The target is a DNA cytosine methyltransferase from Bacillota.

Target sequence: MEQIRITKEMRYADGKDGKANDLIRPRFFVWENVPGAFSSQNGEDFKAVLEESIRIADHTVSVPRPAGGVWKSAGCILGREFSLAWRVLDAQYWGVAQRRKRIFLVADFGGHTAPKILFEQDRLLGNT

Starting minibinder sequence: MSTLYIKAKSKRRLRLVFRILRKYIQGDRLVLVDFEEDEDEYDVQIIGDREILRKFLADFRRSQ

Structure prediction before any mutation:
Amino acid sequence: MEQIRITKEMRYADGKDGKANDLIRPRFFVWENVPGAFSSQNGEDFKAVLEESIRIADHTVSVPRPAGGVWKSAGCILGREFSLAWRVLDAQYWGVAQRRKRIFLVADFGGHTAPKILFEQDRLLGNT
Amino acid sequence: MSTLYIKAKSKRRLRLVFRILRKYIQGDRLVLVDFEEDEDEYDVQIIGDREILRKFLADFRRSQ
Repeated sequence: MEQIRITKEMRYADGKDGKANDLIRPRFFVWENVPGAFSSQNGEDFKAVLEESIRIADHTVSVPRPAGGVWKSAGCILGREFSLAWRVLDAQYWGVAQRRKRIFLVADFGGHTAPKILFEQDRLLGNT
Repeated sequence: MSTLYIKAKSKRRLRLVFRILRKYIQGDRLVLVDFEEDEDEYDVQIIGDREILRKFLADFRRSQ
């Protein structure tokens, strides 16, 4: 939440000169948490993270809940001039052989690249 | 808000979902997309304005 506040303040300051939305910096935001964040407060906590992240670029937006109300391990939100994507990934944690799943969330406040960043990072081109 | 369920039978088709949807998003409207992967196929849920989803589906069915 502190990172969201700082990002909002930086974009507000940088955007005061009236430059186009895709030129306002920072353009990207990255958030990481444990998978329990999907279910906290019956899914309302993750909804709030999504809405607060999107509010950095467009404060009039409300995020719909998925059908059935359960957040899945991969998804995205597309708006007119922004995108947000999340994915659960295995992250190497401190200590030998311990693997921890983490939610990684990327927001692109100036375009639609968030799903490309998260869902193309397998680098299939590099693995073939 | 309407809900659409589709299957994307490859990662290429999943990328096409995002490419088509962004063509139809207007104003303050959002589209939520989530999915689960099963052996390179994706069960995709799309939630958004009914007209956006209708246009999306028409294009998605036509594209390869």

All structures and outcomes here are computed predictions of the interface, and none has been checked by experiment.

Q: Binder F18, in helix 1, rests against target C76, P115 and F119. What does F18R do?

A: It is predicted to improve binding. R18 keeps the contacts with target C76 and P115, trades F119 for L78, and forms a salt bridge with E120. Arginine probably suits this spot because its hydrocarbon stem can cover nonpolar surface while its charged tip reaches the acid. This mutant becomes the working design.

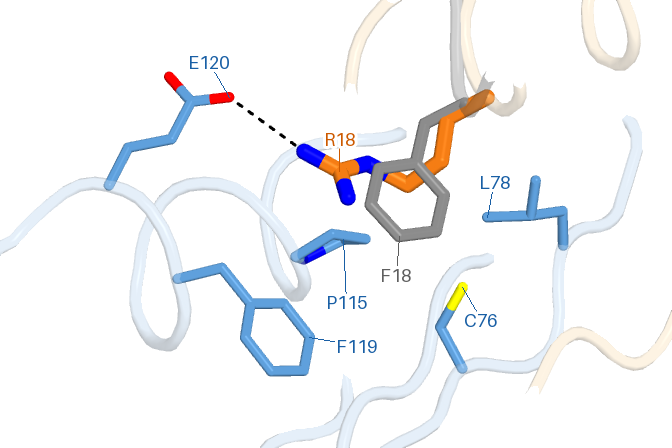
F18R near target C76, L78, P115, F119 and E120, with the old side chain gray, the new one orange and target residues blue. Here and below, any dashes link polar atoms that lie close in one sampled model; the text goes by what most predictions agree on, which may be fewer bonds.

Q: Binder D28, in a loop, grazes target H59 and V61. D34, in strand 2, forms a salt bridge with target K72, and loop residue E36 touches K72 and hydrogen-bonds to S73. How does D28G/D34P/E36D fare?

A: The calculation disfavors it. P34 lies against target K72 and W86 without the salt bridge, D36 preserves the glutamate's contacts, and G28 only brushes target R80. Binder R18 also loses target C76 and L78. The contacts do not single out a cause.

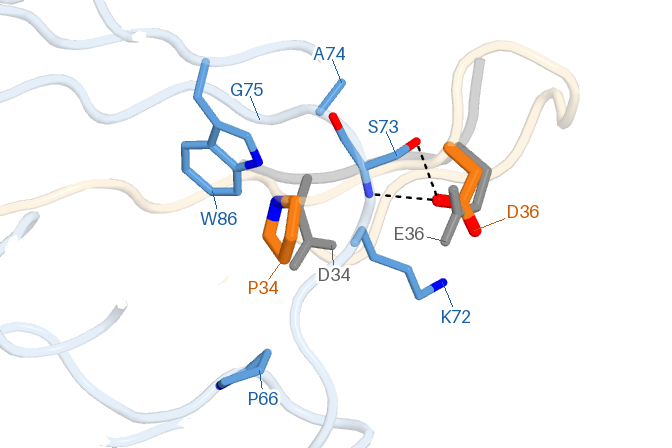
D34P/E36D beside target K72, S73 and W86.

Q: Binder L21, in helix 1, touches target L78. In strand 2, V33 and F35 make backbone hydrogen bonds with target C76 and A74, respectively, and the F35 ring lies against A74 and F119. What follows from L21V/V33I/F35H?

A: Predicted affinity is much lower. Both backbone bonds survive, and I33 still meets target C76, but V21 has no stable contact and H35 loses target F119. A plausible reason is that histidine is too polar for this hydrophobic patch, although its effect is not isolated.

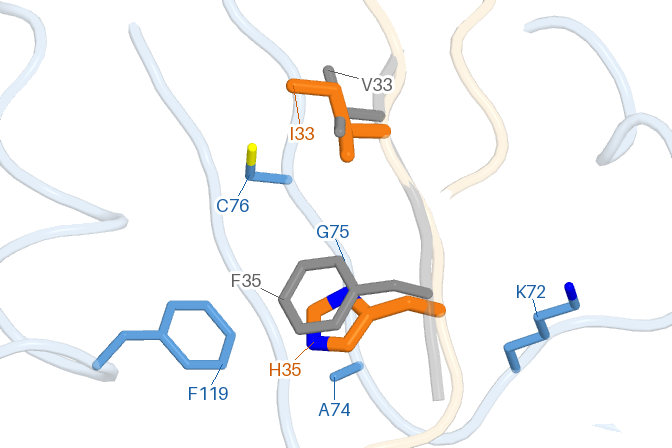
V33I/F35H beside target A74, C76 and F119.

Q: In the binder's helix 1, R15 touches target E120 and R22 touches target H112. Loop residue E37 meets target A74 and F119 and forms a salt bridge with R87. What is the effect of R15E/R22Q/E37W?

A: Predicted affinity is about the same, so the working design stays. E15 puts a negative charge near target E120, while Q22 retains H112. W37 keeps the same neighbors, losing the salt bridge but adding a backbone hydrogen bond to target S73. Gains and losses may cancel, or each may be small.

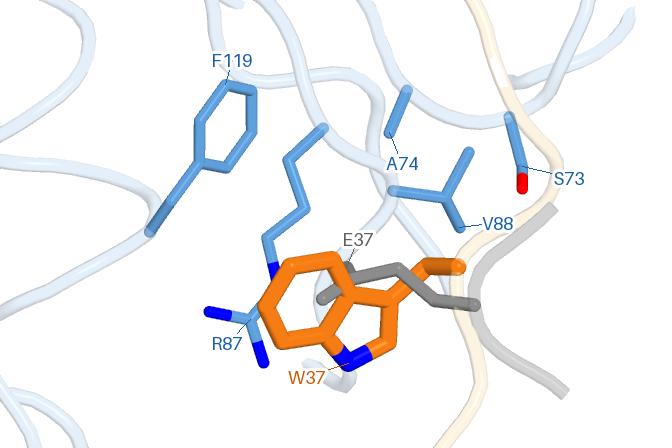
E37W among target S73, A74, R87 and F119.

Q: Binder L30, in the loop before strand 2, contacts target I54, V61 and I77. Within the strand, V31 pairs its backbone with target L78, and L32 leans on I77. How does L30V/V31D/L32Q compare?

A: It is far inferior by the score. No reliable bound arrangement emerges, so new contacts cannot be assigned. Shortening one hydrophobic side chain and making the next two polar may undermine both the nonpolar contact and the strand that pairs with the target.

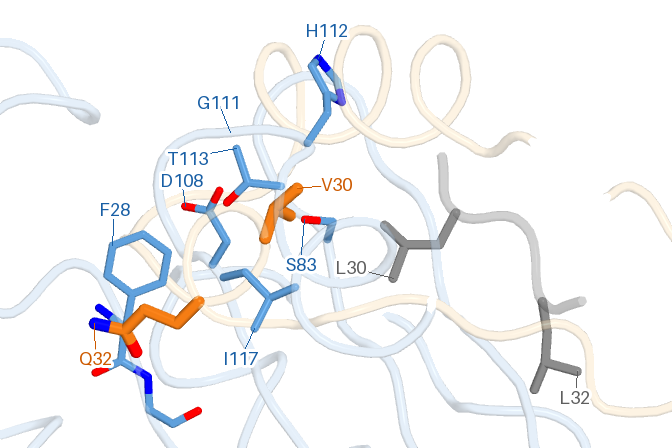
L30V/L32Q with the mutant laid onto the working design's pose, shown with target F28, F29, S83 and H112.

Q: Binder R22 touches target H112, L30 contacts target I54, V61 and I77, and D34 pairs its charge with target K72. What happens with R22L/L30I/D34Q?

A: This mutant is favored by the calculation. L22 reaches target L78 as well as H112, and I30 sits among target V61, I77 and F82. Q34 exchanges the salt bridge for hydrogen bonds to the backbone of target V70 and K72, and also meets P66, W71 and W86. Both the nonpolar fit and the new bonds could contribute. All three substitutions join F18R in the working design.

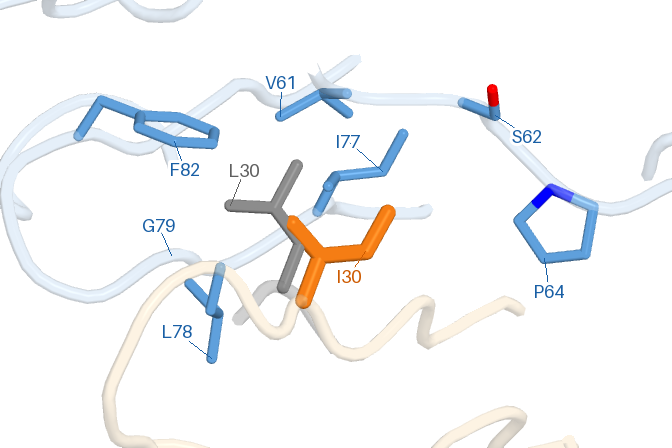
L30I among target V61, I77 and F82.

Q: Binder loop residue D28 now makes only glancing contact with target D58 and T60. What does D28E do?

A: Predicted binding is essentially unchanged, and D28 stays. The longer glutamate hydrogen-bonds to target T60, but a bond at the rim of an interface probably offers little over one to water.

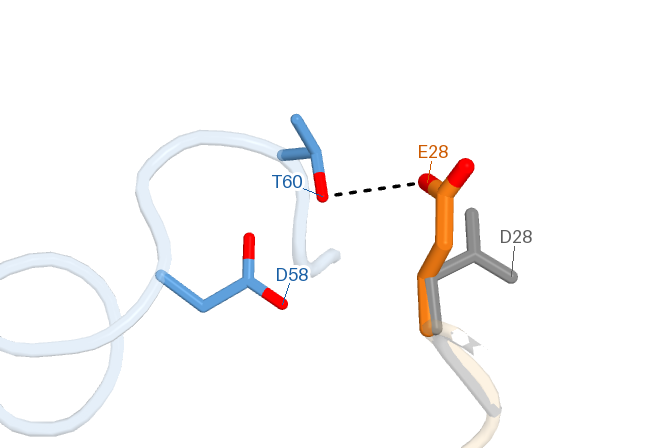
D28E near target D58 and T60.

Q: Binder L32 lies against target W71, I77 and W86, and F35 against target A74 and F119. Q45, in strand 3, hydrogen-bonds to the backbone of target A67. How does L32M/F35Q/Q45Y fare?

A: It is predicted to impair binding severely. The binder shifts on the target. M32 adds target V63 and P64, and Y45 keeps the A67 bond. Q35 holds its backbone bond but leaves the target's A74 and F119 surface for L124. A polar residue at position 35 is again the suspect, though the other substitutions may share the blame.

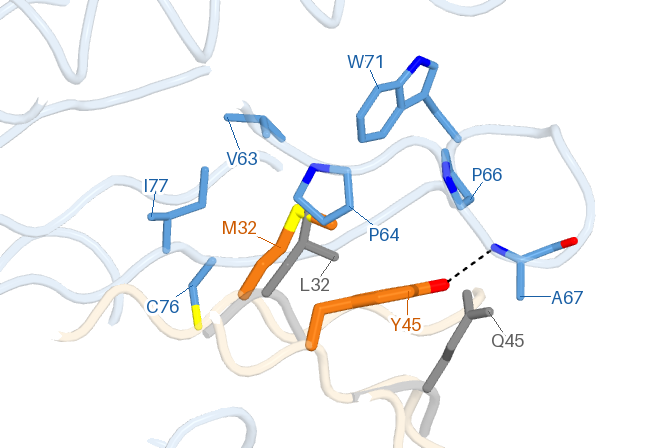
L32M/Q45Y near target V63, P64, A67, W71 and I77.

Q: Binder L22 contacts target L78 and H112, D28 skims target D58 and T60, and Q34 bonds to the backbone of target V70 and K72. What comes of L22Q/D28I/Q34P?

A: The mutant is about level by the score and is not adopted. Q22 and I28 hardly reach the target, and P34 touches target K72 and W86 without the hydrogen bonds. New bonds from binder Q26 to target R80 and binder R29 to target T60 may compensate. Similar bonds appear in the disfavored D28G/D34P/E36D, however, so the explanation is incomplete.

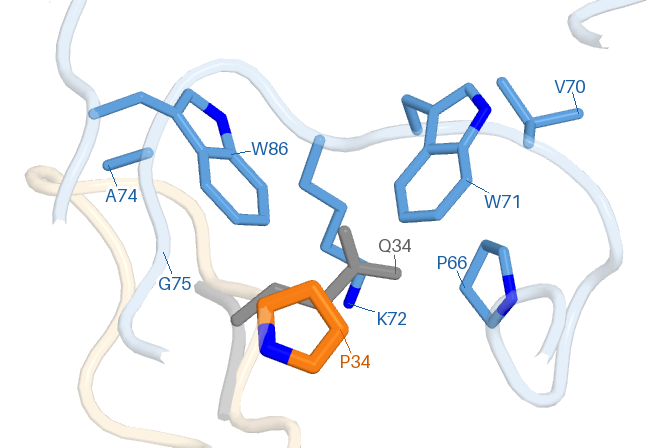
Q34P beside target V70, W71, K72 and W86.

Q: Binder R18 contacts target C76, L78 and P115 and bridges to E120. L21 now just grazes target L78, while F35 covers target A74 and F119. What is the result of R18L/L21V/F35L?

A: The calculation has no clear preference, and the working design stands. L18 retains only target P115, but binder R15 takes up a salt bridge with E120, and V21 meets target L78. L35 preserves the backbone bond and both of the ring's contacts, suggesting that this position needs hydrophobic character more than aromaticity.

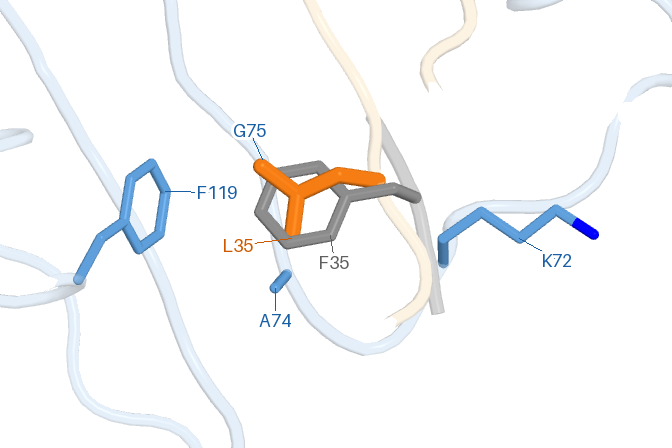
F35L beside target A74 and F119.

Q: Binder F35 combines a backbone hydrogen bond to target A74 with side-chain contact to A74 and F119. What does F35P do?

A: It is strongly disfavored by the calculation. P35 scarcely reaches target K72 and A74, and the backbone bond disappears. Binder L32 and Q34 also lose target W71. Proline has no amide hydrogen to donate and restricts the backbone, so it likely disrupts strand pairing while also leaving target F119 without its partner.

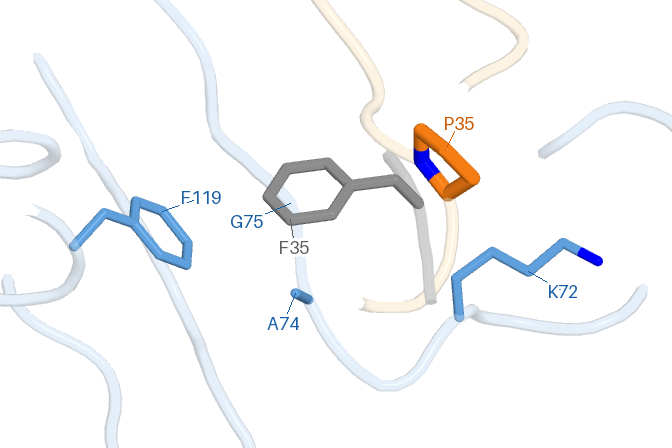
F35P near target K72, A74 and F119.

Q: Binder V31 and V33 pair through their backbones with target L78 and C76, and Q45 bonds to target A67. How does V31F/V33Y/Q45Y compare?

A: Predicted affinity hardly moves, and nothing is carried forward. The strand pairing persists, Y33 spreads over target C76, L78 and F119, and Y45 gives up A67 to touch target K72. Binder I30 loses target F82 and binder L32 loses target W71, which may offset the added contact.

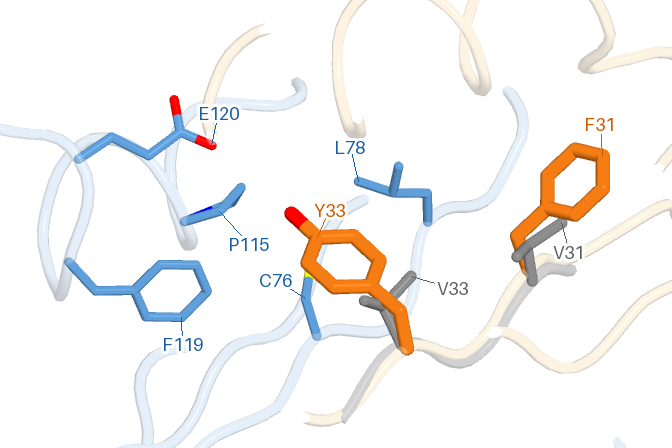
V31F/V33Y beside target C76, L78 and F119.

Q: Binder loop residue R29 lightly brushes target L78, G79 and R80, V33 rests on target C76, and Q45 bonds to target A67. What happens with R29F/V33W/Q45N?

A: Predicted affinity is lower. F29 remains peripheral, W33 keeps its backbone bond and adds target L78, and N45 touches target P64 instead of bonding to A67. Binder R18 loses target C76 and L78. Tryptophan may crowd that area in a way tyrosine does not, but the cause is uncertain.

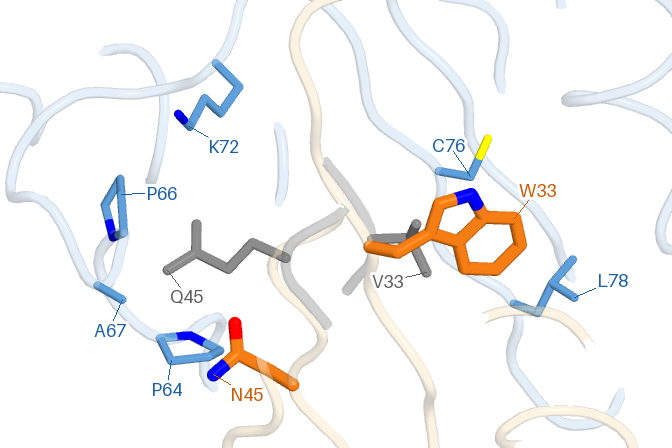
V33W/Q45N near target P64, A67, C76 and L78.

Q: Binder Y5, in strand 1, grazes target A67, R15 touches target E120, and V33 contacts target C76. What is the effect of Y5N/R15Q/V33A?

A: By the score it is comparable to the working design, which is retained. N5 has no lasting contact, and Q15 only skims target E120. A33 loses side-chain contact with target C76 but keeps the hydrogen bond, suggesting that position 33 contributes mainly through its backbone.

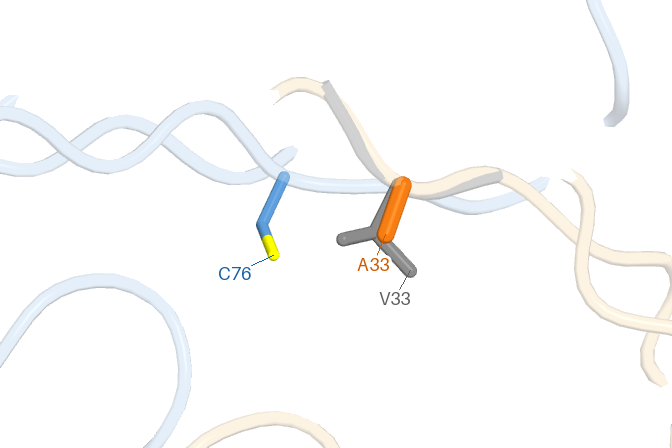
V33A beside target C76.

Q: Binder L22 lies against target L78 and H112, R29 skirts target L78, G79 and R80, and I30 contacts target V61, I77 and F82. How does L22E/R29M/I30V fare?

A: It is predicted to impair binding. E22 makes no consistent contact, M29 stays marginal, and V30 retains only target V61. The shorter side chain at 30 and a charge near nonpolar target L78 are both plausible costs, and this mutant cannot separate them.

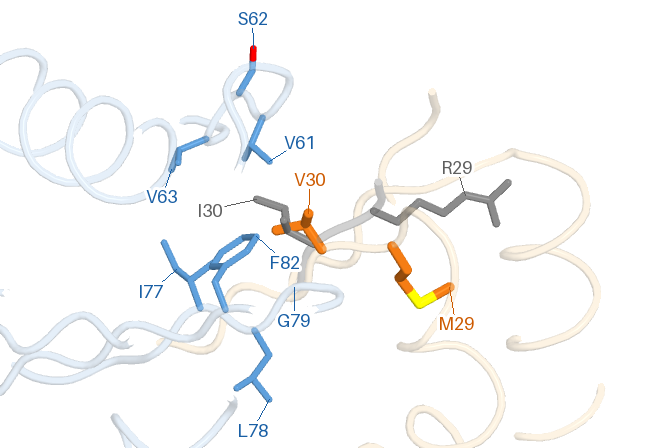
R29M/I30V near target V61, I77, L78 and F82.

Q: Binder R29 sits at the edge of target L78, G79 and R80, V33 meets target C76, and E36 touches target K72 and bonds to S73. What follows from R29L/V33I/E36D?

A: The calculation treats it as about equal, so it is set aside. L29 and I33 behave like their predecessors, while D36 loses the bonds to target S73. Binder R18 again loses target C76 and L78, so that loss alone is a poor guide to the outcome.

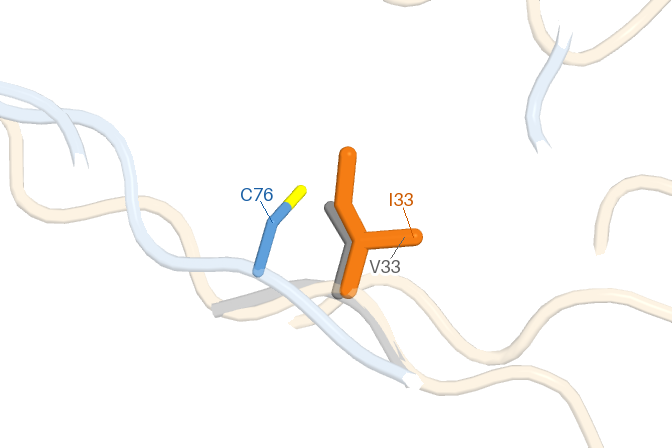
V33I beside target C76.

Q: Binder E36 lies against target K72 and hydrogen-bonds to both the backbone and side chain of S73. What does the charge reversal E36K do?

A: It leaves predicted affinity about where it was, and E36 stays. K36 makes only faint contact with target K72 and S73. The glutamate's bonds seem to add little, and a flexible lysine can probably keep its charge away from K72.

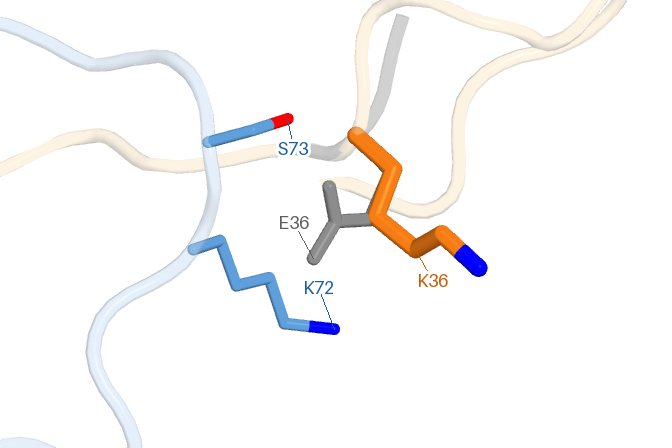
E36K near target K72 and S73.

The best design overall carries F18R/R22L/L30I/D34Q. Its predicted affinity is higher than that of the starting design, and its interface is modelled with confidence.

Final sequence: MSTLYIKAKSKRRLRLVRRILLKYIQGDRIVLVQFEEDEDEYDVQIIGDREILRKFLADFRRSQ

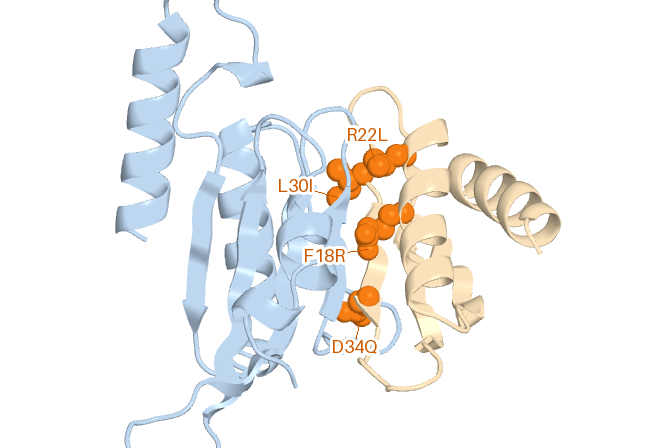
The whole final complex, with the target pale blue, the binder pale orange and the side chains of F18R/R22L/L30I/D34Q as orange spheres.

The predictions favor a binder whose strand 2 pairs with the target, joining the backbones of binder positions 31, 33 and 35 to target L78, C76 and A74. Position 35 does best with a hydrophobic side chain that reaches target F119, either phenylalanine or, in the one combination tried, leucine. Position 33 is more permissive, with alanine, isoleucine and tyrosine all appearing in neutral mutants. Binder I30 and L32 supply nonpolar contact with target V61, W71, I77, F82 and W86.

Arginine at binder position 18, spanning nonpolar surface and target E120, is the only substitution favored on its own. Leucine at 22, isoleucine at 30 and glutamine at 34 are favored as a group. Binder positions 28 and 36 appear to offer little gain.

The clearest thing to avoid, by these predictions, is proline at binder position 35. Evidence from combined substitutions also argues against polar residues at 35, polar residues at 31 and 32 together, valine at 30 and, more tentatively, glutamate at 22 or tryptophan at 33.